# Reading the interface of a minibinder against sigma-70 region 4

The target is region 4 of sigma-70 from Pelosinus, possibly shown as a single domain: MQTKRVKPWETLIGKVLVKYYHKQSRLEQLRGIEVILLGDIREMEETIKCIMDTPKMTAKYGYSPGGSSDCRDPLASMIEKLESATRKAQQLLPDKYKRLISIRYRIHEIREWMAPFDIAFNRLTEEEKRILEMKYSWRRSNRSIADMFHCTEKRIRSIHYKVIKYVTICFQKQSGRKMDAHGAGFYDRIVV

The starting design is a minibinder of 64 residues: SDEKMEIAKELLKNYNGDDDVLERIIEIVEEIGDEDFIKELIEYAKEINKEGIEEFIYLAQFLA

Co-folded model of the target and the binder:
Amino acid sequence: MQTKRVKPWETLIGKVLVKYYHKQSRLEQLRGIEVILLGDIREMEETIKCIMDTPKMTAKYGYSPGGSSDCRDPLASMIEKLESATRKAQQLLPDKYKRLISIRYRIHEIREWMAPFDIAFNRLTEEEKRILEMKYSWRRSNRSIADMFHCTEKRIRSIHYKVIKYVTICFQKQSGRKMDAHGAGFYDRIVV
Amino acid sequence: SDEKMEIAKELLKNYNGDDDVLERIIEIVEEIGDEDFIKELIEYAKEINKEGIEEFIYLAQFLA
Repeated sequence: MQTKRVKPWETLIGKVLVKYYHKQSRLEQLRGIEVILLGDIREMEETIKCIMDTPKMTAKYGYSPGGSSDCRDPLASMIEKLESATRKAQQLLPDKYKRLISIRYRIHEIREWMAPFDIAFNRLTEEEKRILEMKYSWRRSNRSIADMFHCTEKRIRSIHYKVIKYVTICFQKQSGRKMDAHGAGFYDRIVV
Repeated sequence: SDEKMEIAKELLKNYNGDDDVLERIIEIVEEIGDEDFIKELIEYAKEINKEGIEEFIYLAQFLA
């Protein structure tokens, strides 16, 4: 008679693995936001640098008697636009830096949270990692996974069991060392 | 949920390595599962410091 009882640790690890893949998705989102913020900051800093490199244009621009008031002046209009863009960039830049620091801190926190999983996953094959992803990120059944891999459900169940047992052992070993892991790494990574 | 917290704490207090007891604790965590519930349960588990509970504490902290 076959038993279907799942060991309590395997159930708890399953819930933790689901959260791991959600954290991975969140990390990808935050890295995307970081790229956008860096691009925005670069653009704003280039704008400020541009106006600082053209002080002679404003100093050398002479006022023609009688001409400027009745005609559009392309140079004066360009200078006004540059100065307005510079003031806007200077006004917005502090908030952009504040957001960048916040995003980088959140990225660091997620990576610290994920580090024990990266250690456990280091010795898994790509096939084993993909089965975990399909199981806990995509929530696919063993039958669905077996169809995807063109193999038996029994083979997928066997691989999944071996992987979960291995991961359980990895976390058991880590549970004896968690206090030593807290001390130094977090603060070393906050330096801006 | 306060009733479930007291049940979970009593199960932890009486834990002696029995997988059925641990399974019941995990079922309560799965049912209620909010971050504050799990944090409180972890703090209690640390306070009683029973042998064999360290793995539960380590894994449960990822859910908090």

The site is helical and draws on three stretches of the target. The first supplies Pro8, Trp9, Thr11, Leu12, Ile13, Lys15, Val16 and Lys19, the second Trp113, Pro116 and Phe117, and the third Phe171, Gln172, Gln174 and Ser175. The binder faces them with helices 2 and 4.

All structures and binding outcomes here are predictions from modeled interfaces, not measurements. Each variant makes one substitution in the parent sequence, meaning the best design so far, and is compared with that parent.

## The leucines of helix 4

With glycine in place of the binder's Leu59, computed binding goes down sharply. In the parent, this leucine nestles among the target's Trp9, Leu12, Ile13 and Phe171, bridging two stretches of the site. The variant cannot be placed reliably on the target, so its contacts are unknown. Glycine probably leaves this hydrophobic pocket empty, and its flexibility may also weaken the helix.

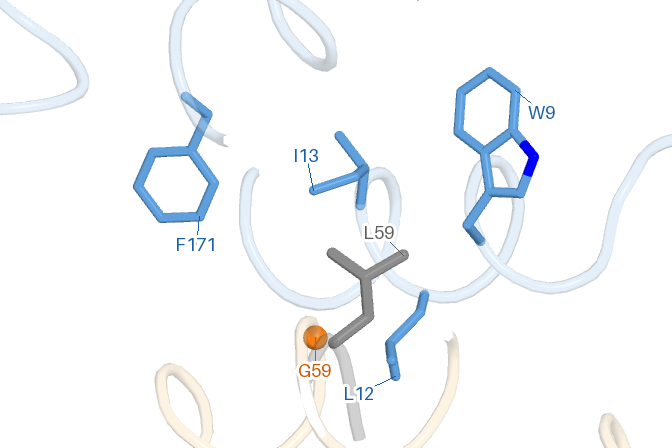
Glycine in place of binder Leu59, with the old side chain gray, the new residue orange and the target's Trp9, Leu12, Ile13 and Phe171 blue. These views use one predicted model apiece and draw its polar contacts as dashes; the text counts only contacts that most of the models share.

Glutamine in place of Leu63, near the binder's C terminus, comes out far behind in the prediction. The leucine lies against the target's Lys15 and Val16, while its backbone hydrogen-bonds to Lys19. No dependable binding geometry emerges with glutamine. A polar amide is likely a poor partner for valine and for the hydrocarbon stem of a lysine.

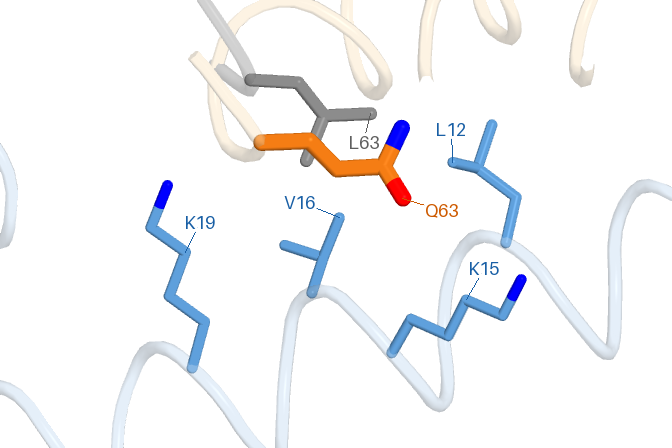
Glutamine in place of binder Leu63, with the target's Leu12, Lys15, Val16 and Lys19.

## Around the target's Pro8 and Trp9

Serine in place of Asp19, on binder helix 2, leaves predicted affinity about the same. The aspartate touches the target's Pro8, whereas the shorter serine has no consistent partner. Neither that contact nor the negative charge seems to matter much, and the parent keeps Asp19.

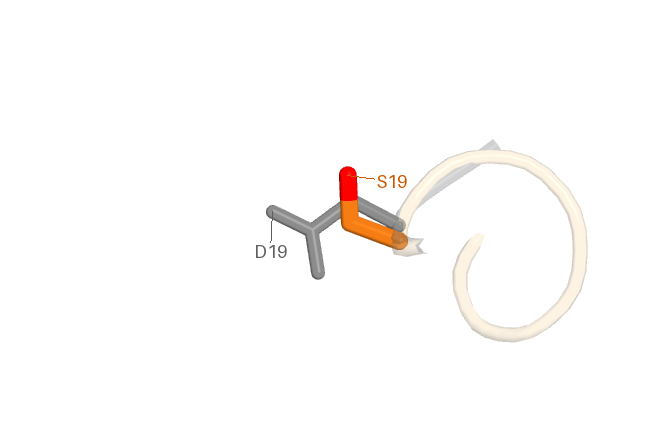
Serine in place of binder Asp19, with the old binder laid onto the new pose and no target residue close enough to draw.

Arginine in place of Glu55, on binder helix 4, is strongly disfavored by the calculation. The glutamate rests against the target's Trp9 and Gln172, and the arginine variant has no trustworthy pose to compare. The substitution lengthens the side chain and reverses its charge. Either could interfere, especially near a target stretch rich in lysine and arginine, but this variant cannot separate the two effects.

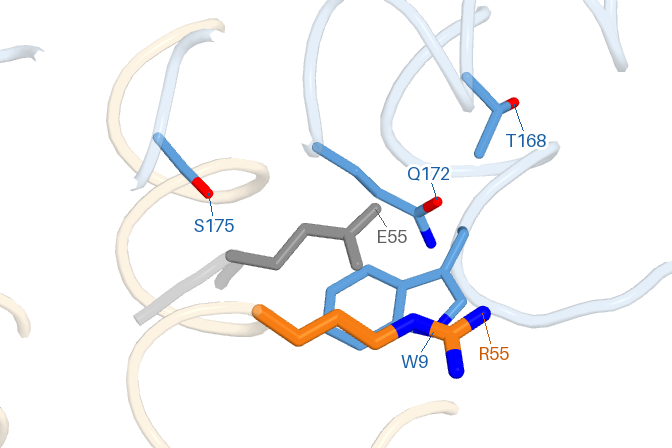
Arginine in place of binder Glu55, laid onto the earlier design's pose, with the target's Trp9, Thr168, Gln172 and Ser175.

When tyrosine stands in place of Leu22 on binder helix 2, predicted affinity is lower. Leucine reaches both Pro8 and Trp9 of the target, while tyrosine retains only Pro8. Although aromatic rings often pair well, this larger, flatter side chain apparently cannot meet the tryptophan as leucine does.

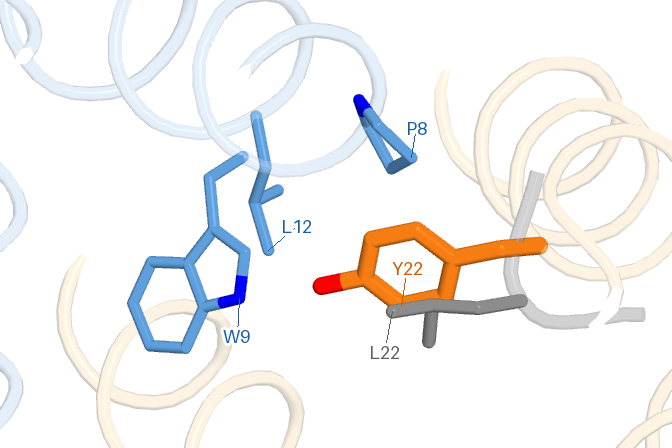
Tyrosine in place of binder Leu22, with the target's Pro8, Trp9 and Leu12.

## Helix 4, from the target's Gln174 to Val16

Phenylalanine in place of the binder's Tyr58 is inferior by the score. Tyrosine lies along the target's Phe171, Gln174 and Ser175 and forms a hydrogen bond to Gln174. Phenylalanine keeps all three neighbors but loses the bond. Since the two side chains differ only by a hydroxyl, that group appears to be useful at this partly polar edge of the site.

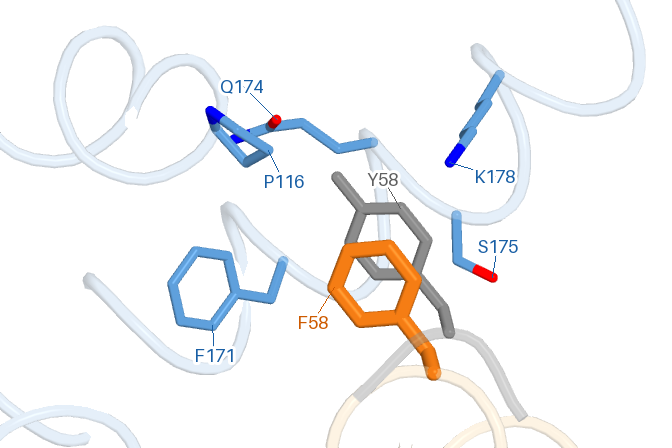
Phenylalanine in place of binder Tyr58, with target residues including Phe171, Gln174 and Ser175.

Arginine in place of the binder's Leu59 makes predicted affinity much lower. The model finds no convincing arrangement to replace the one in which leucine sits among the target's Trp9, Leu12, Ile13 and Phe171. Burying a charge among those residues would be costly. Together with the glycine variant, this suggests that the pocket needs to be filled, and with something nonpolar.

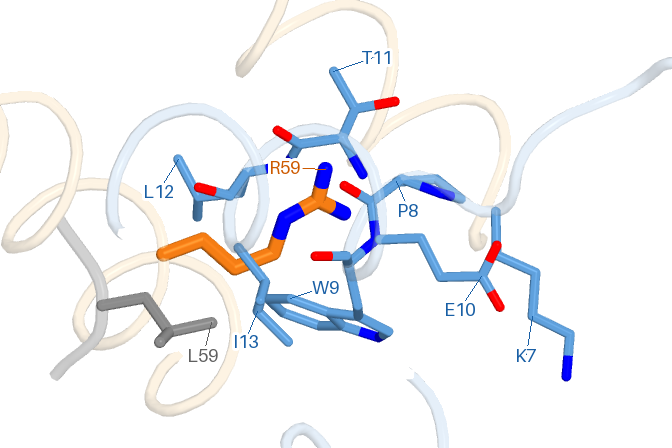
Arginine in place of binder Leu59, laid onto the earlier design's pose, with target residues including Trp9, Leu12 and Ile13.

With leucine in place of the binder's Tyr58, the design comes out behind in the prediction. Leucine still touches the target's Phe171 and Ser175 but loses Gln174 altogether, hydrogen bond included. Elsewhere, the binder's Ile26 slips away from the target's Leu12. Both replacements for Tyr58 lack the bond to Gln174, which suggests that hydrophobic contact alone is not enough here.

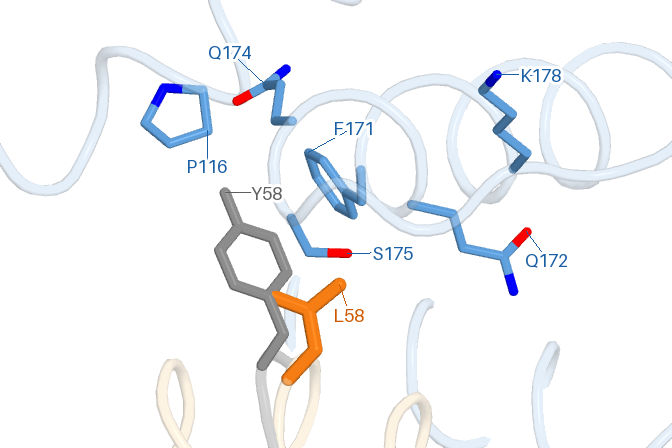
Leucine in place of binder Tyr58, with target residues including Phe171, Gln174 and Ser175.

Isoleucine in place of the binder's Leu63 sends computed binding down. The pose is too uncertain to tell whether leucine's contacts with the target's Lys15, Val16 and Lys19 survive. Isoleucine is as large and as nonpolar as leucine, but it branches closer to the backbone. Its setback is smaller than glutamine's, so this position may care about both hydrophobicity and shape.

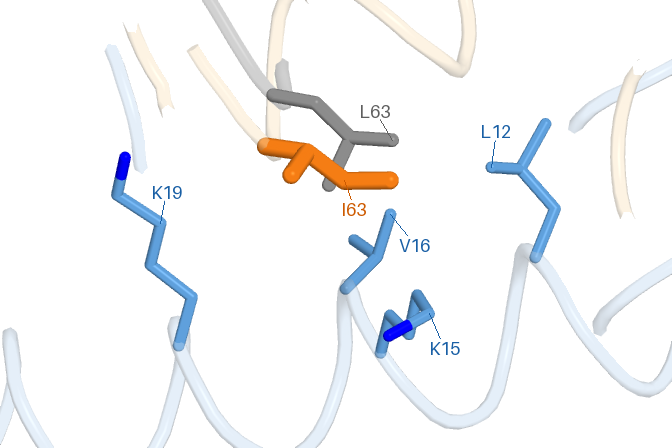
Isoleucine in place of binder Leu63, with the target's Leu12, Lys15, Val16 and Lys19.

Isoleucine in place of the binder's Leu59 is favored by the calculation. It meets the same target residues as leucine: Trp9, Leu12, Ile13 and Phe171. In addition, the binder's Phe56 now reaches the target's Leu12. Unlike glycine or arginine, isoleucine preserves the nonpolar filling, and its branching may let the neighboring residues settle more snugly. The same exchange thus has opposite effects one helical turn apart. Ile59 is carried forward in the new parent sequence.

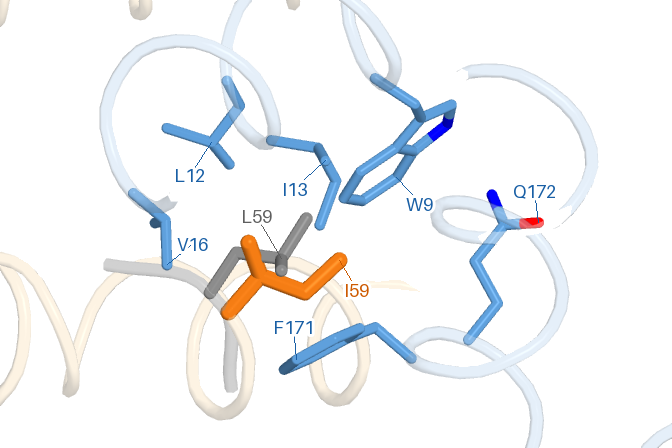
Isoleucine in place of binder Leu59, with target residues including Trp9, Leu12, Ile13 and Phe171.

## The rim near the target's Ser175

Tyrosine in place of Glu54, on binder helix 4, produces no clear change in computed binding. The glutamate only grazes the target's Ser175. Tyrosine reaches Met179 instead, while the binder's Phe56 loses its contact with the target's Leu12. The gain and loss may cancel, or both may be minor. Glu54 stays.

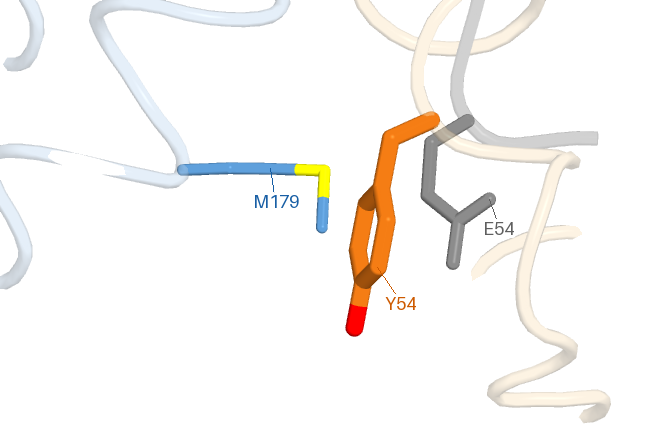
Tyrosine in place of binder Glu54, with the target's Met179.

For phenylalanine in place of the binder's Glu55, predicted affinity is lower. The ring keeps the target's Gln172 and picks up Thr168 and Phe171, but gives up Trp9, and the whole binder shifts. Binder residues Asp19, Asp20 and Glu30 form salt bridges with the target's Lys7, Arg5 and Lys15, respectively. Meanwhile, the binder's Ile26 loses the target's Pro8 and Thr11, and Glu30 no longer lies snugly along Lys15.

The new salt bridges apparently do not compensate for the disturbed packing. Both arginine and phenylalanine add bulk at position 55 and remove its negative charge, so either feature could explain the preference for glutamate.

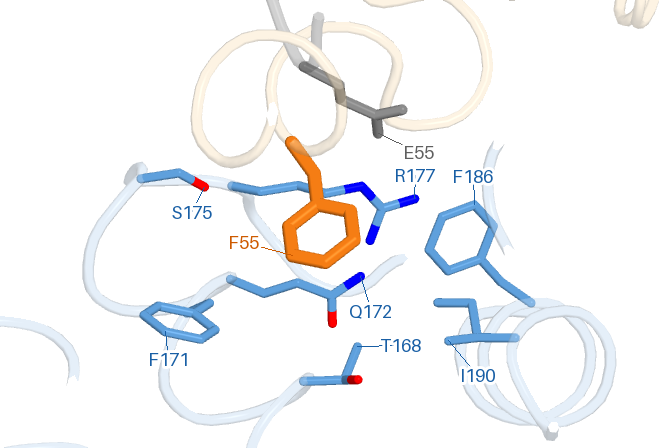
Phenylalanine in place of binder Glu55, with target residues including Thr168, Phe171, Gln172 and Ser175.

## Helix 2 and positions away from the target

Asparagine in place of Glu30, on binder helix 2, comes out far ahead in the prediction. Glutamate touches only the target's Lys15. Asparagine keeps that neighbor, adds Thr11 and Leu12, and hydrogen-bonds to the backbone of Pro8. Its amide can donate a hydrogen bond to a backbone carbonyl, which a charged glutamate cannot, and a short neutral side chain may tuck in more easily.

The surrounding contacts also rearrange. The binder's Ile26 trades the target's Thr11 for Trp9, and Glu27 gains Pro8, while Leu22 loses Pro8 and Phe56 loses Trp9. The benefit may therefore come from a reseating of helix 2 as well as from the new bond. Asn30 joins Ile59 in the parent sequence.

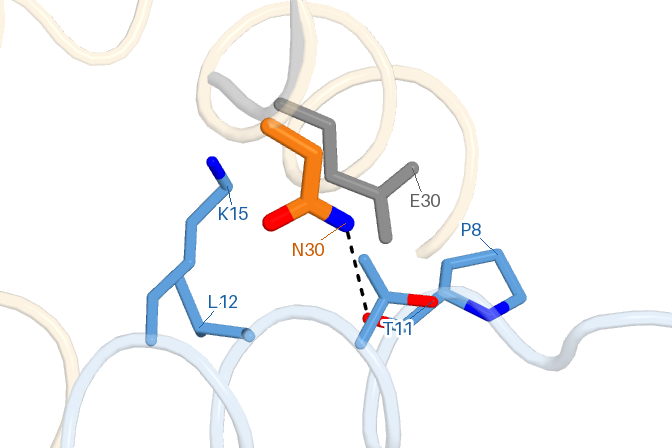
Asparagine in place of binder Glu30, with the old binder laid onto the new pose and the target's Pro8, Thr11, Leu12 and Lys15.

With isoleucine in place of Val21 on binder helix 2, the prediction is essentially level. Neither residue holds a lasting contact with the target. One extra carbon away from the interface seems easy to accommodate, and the parent retains valine.

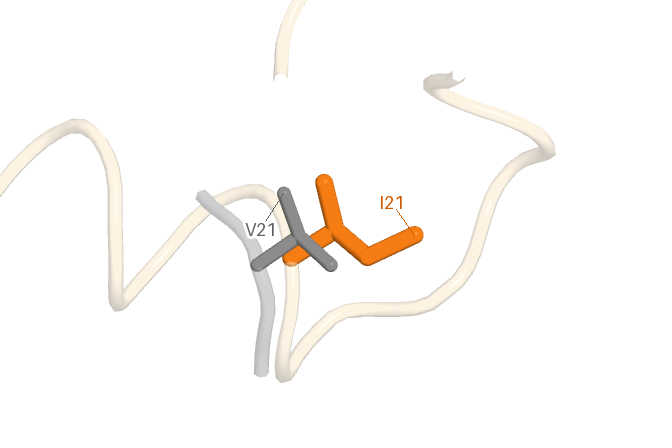
Isoleucine in place of binder Val21, with no target residue close enough to draw.

Tyrosine in place of the binder's Glu54, now in the parent carrying Asn30, again leaves predicted affinity about where it was. This time both side chains merely brush the target's Ser175, and the earlier Met179 contact does not recur. Similar outcomes in two backgrounds suggest a peripheral position. The substitution is not kept.

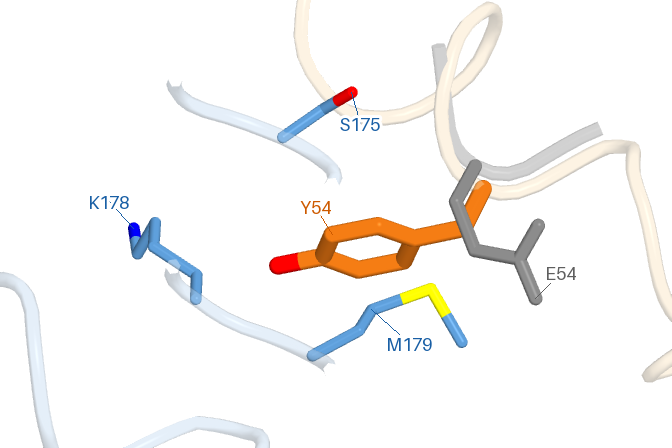
Tyrosine in place of binder Glu54, with the target's Ser175, Lys178 and Met179.

Isoleucine in place of Phe37, on binder helix 3, is markedly inferior by the score. Neither residue makes steady contact with the target, yet the pose moves. The binder's Leu22 loses the target's Trp9, and Ile26 loses both Pro8 and Trp9. In exchange, binder Tyr58 meets Trp9, Asn30 hydrogen-bonds to Lys15, and Gln61 forms a backbone hydrogen bond with Trp113. Direct contacts at position 37 cannot explain the result. The phenylalanine may support the binder's own core, holding the contact helices in position.

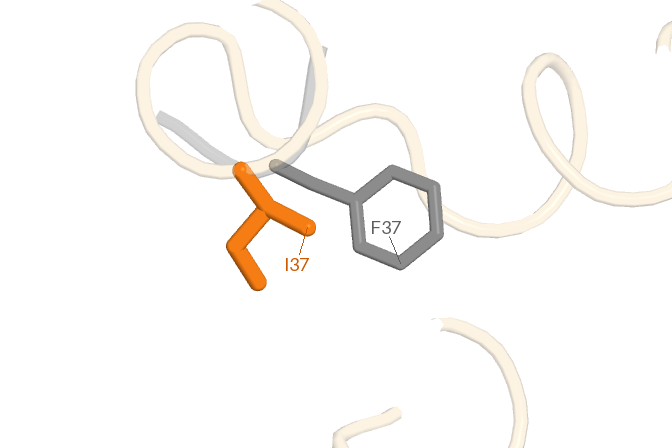
Isoleucine in place of binder Phe37, with the old binder laid onto the new pose and no target residue close enough to draw.

Histidine in place of Glu23, on binder helix 2, is neither favored nor disfavored by the calculation. Both side chains lean on the target's Pro8, so this contact seems to need neither a negative charge nor one particular shape. The parent keeps Glu23.

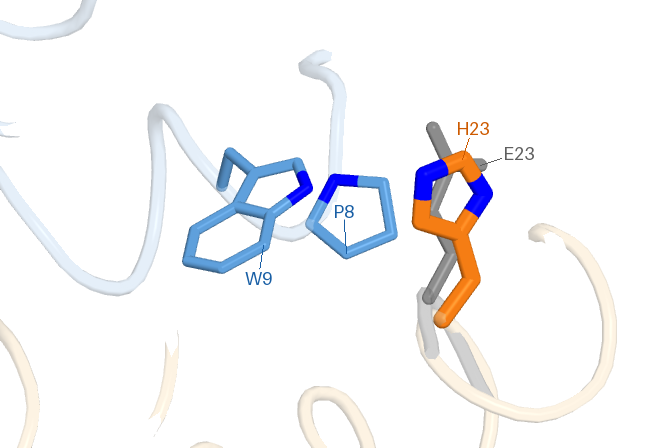
Histidine in place of binder Glu23, with the target's Pro8 and Trp9.

## What this target wants from a binder

The best design carries isoleucine in place of Leu59 and asparagine in place of Glu30. It comes out far ahead of the starting design in the prediction, and its interface is modeled with confidence.

Its sequence is: SDEKMEIAKELLKNYNGDDDVLERIIEIVNEIGDEDFIKELIEYAKEINKEGIEEFIYIAQFLA

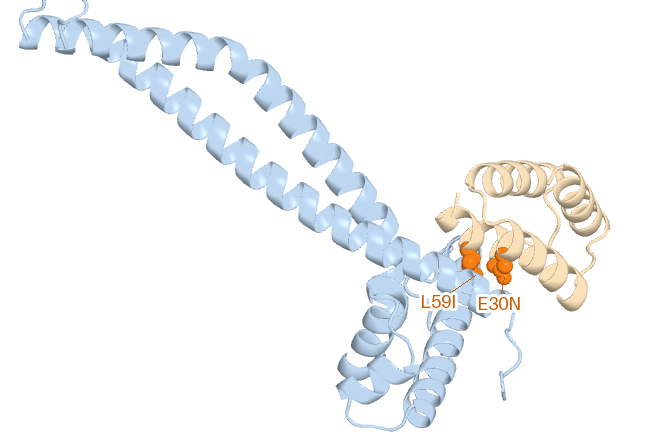
The whole final complex, with the target pale blue, the binder pale orange and the side chains that differ from the start as orange spheres.

On binder helix 4, the predictions favor a hydrophobic center with a polar edge. Ile59 fills the pocket formed by the target's Trp9, Leu12, Ile13 and Phe171, while position 63 does best with leucine against Leu12, Lys15 and Val16. Binder Tyr58 supplies a ring beside the target's Phe171 and a hydrogen bond to Gln174, and Glu55 suits the space by Trp9 and Gln172. Binder Phe62 spans the target's Val16, Trp113, Pro116, Phe117 and Phe171 and makes a backbone hydrogen bond with Lys19, though no variant tests its importance.

On binder helix 2, the predictions favor a short, neutral amide at position 30 that can bond to the backbone of the target's Pro8. Leucine at 22 and the untested Ile26 provide nonpolar cover for the target's Trp9. Binder positions 19, 21, 23 and 54 accept the substitutions tried with little computed effect.

The calculations disfavor emptying or charging position 59, putting glutamine or isoleucine at 63, dropping the tyrosine hydroxyl at 58, and introducing bulkier residues at 22 or 55. They also favor keeping Phe37, which appears to shape the interface without being part of it.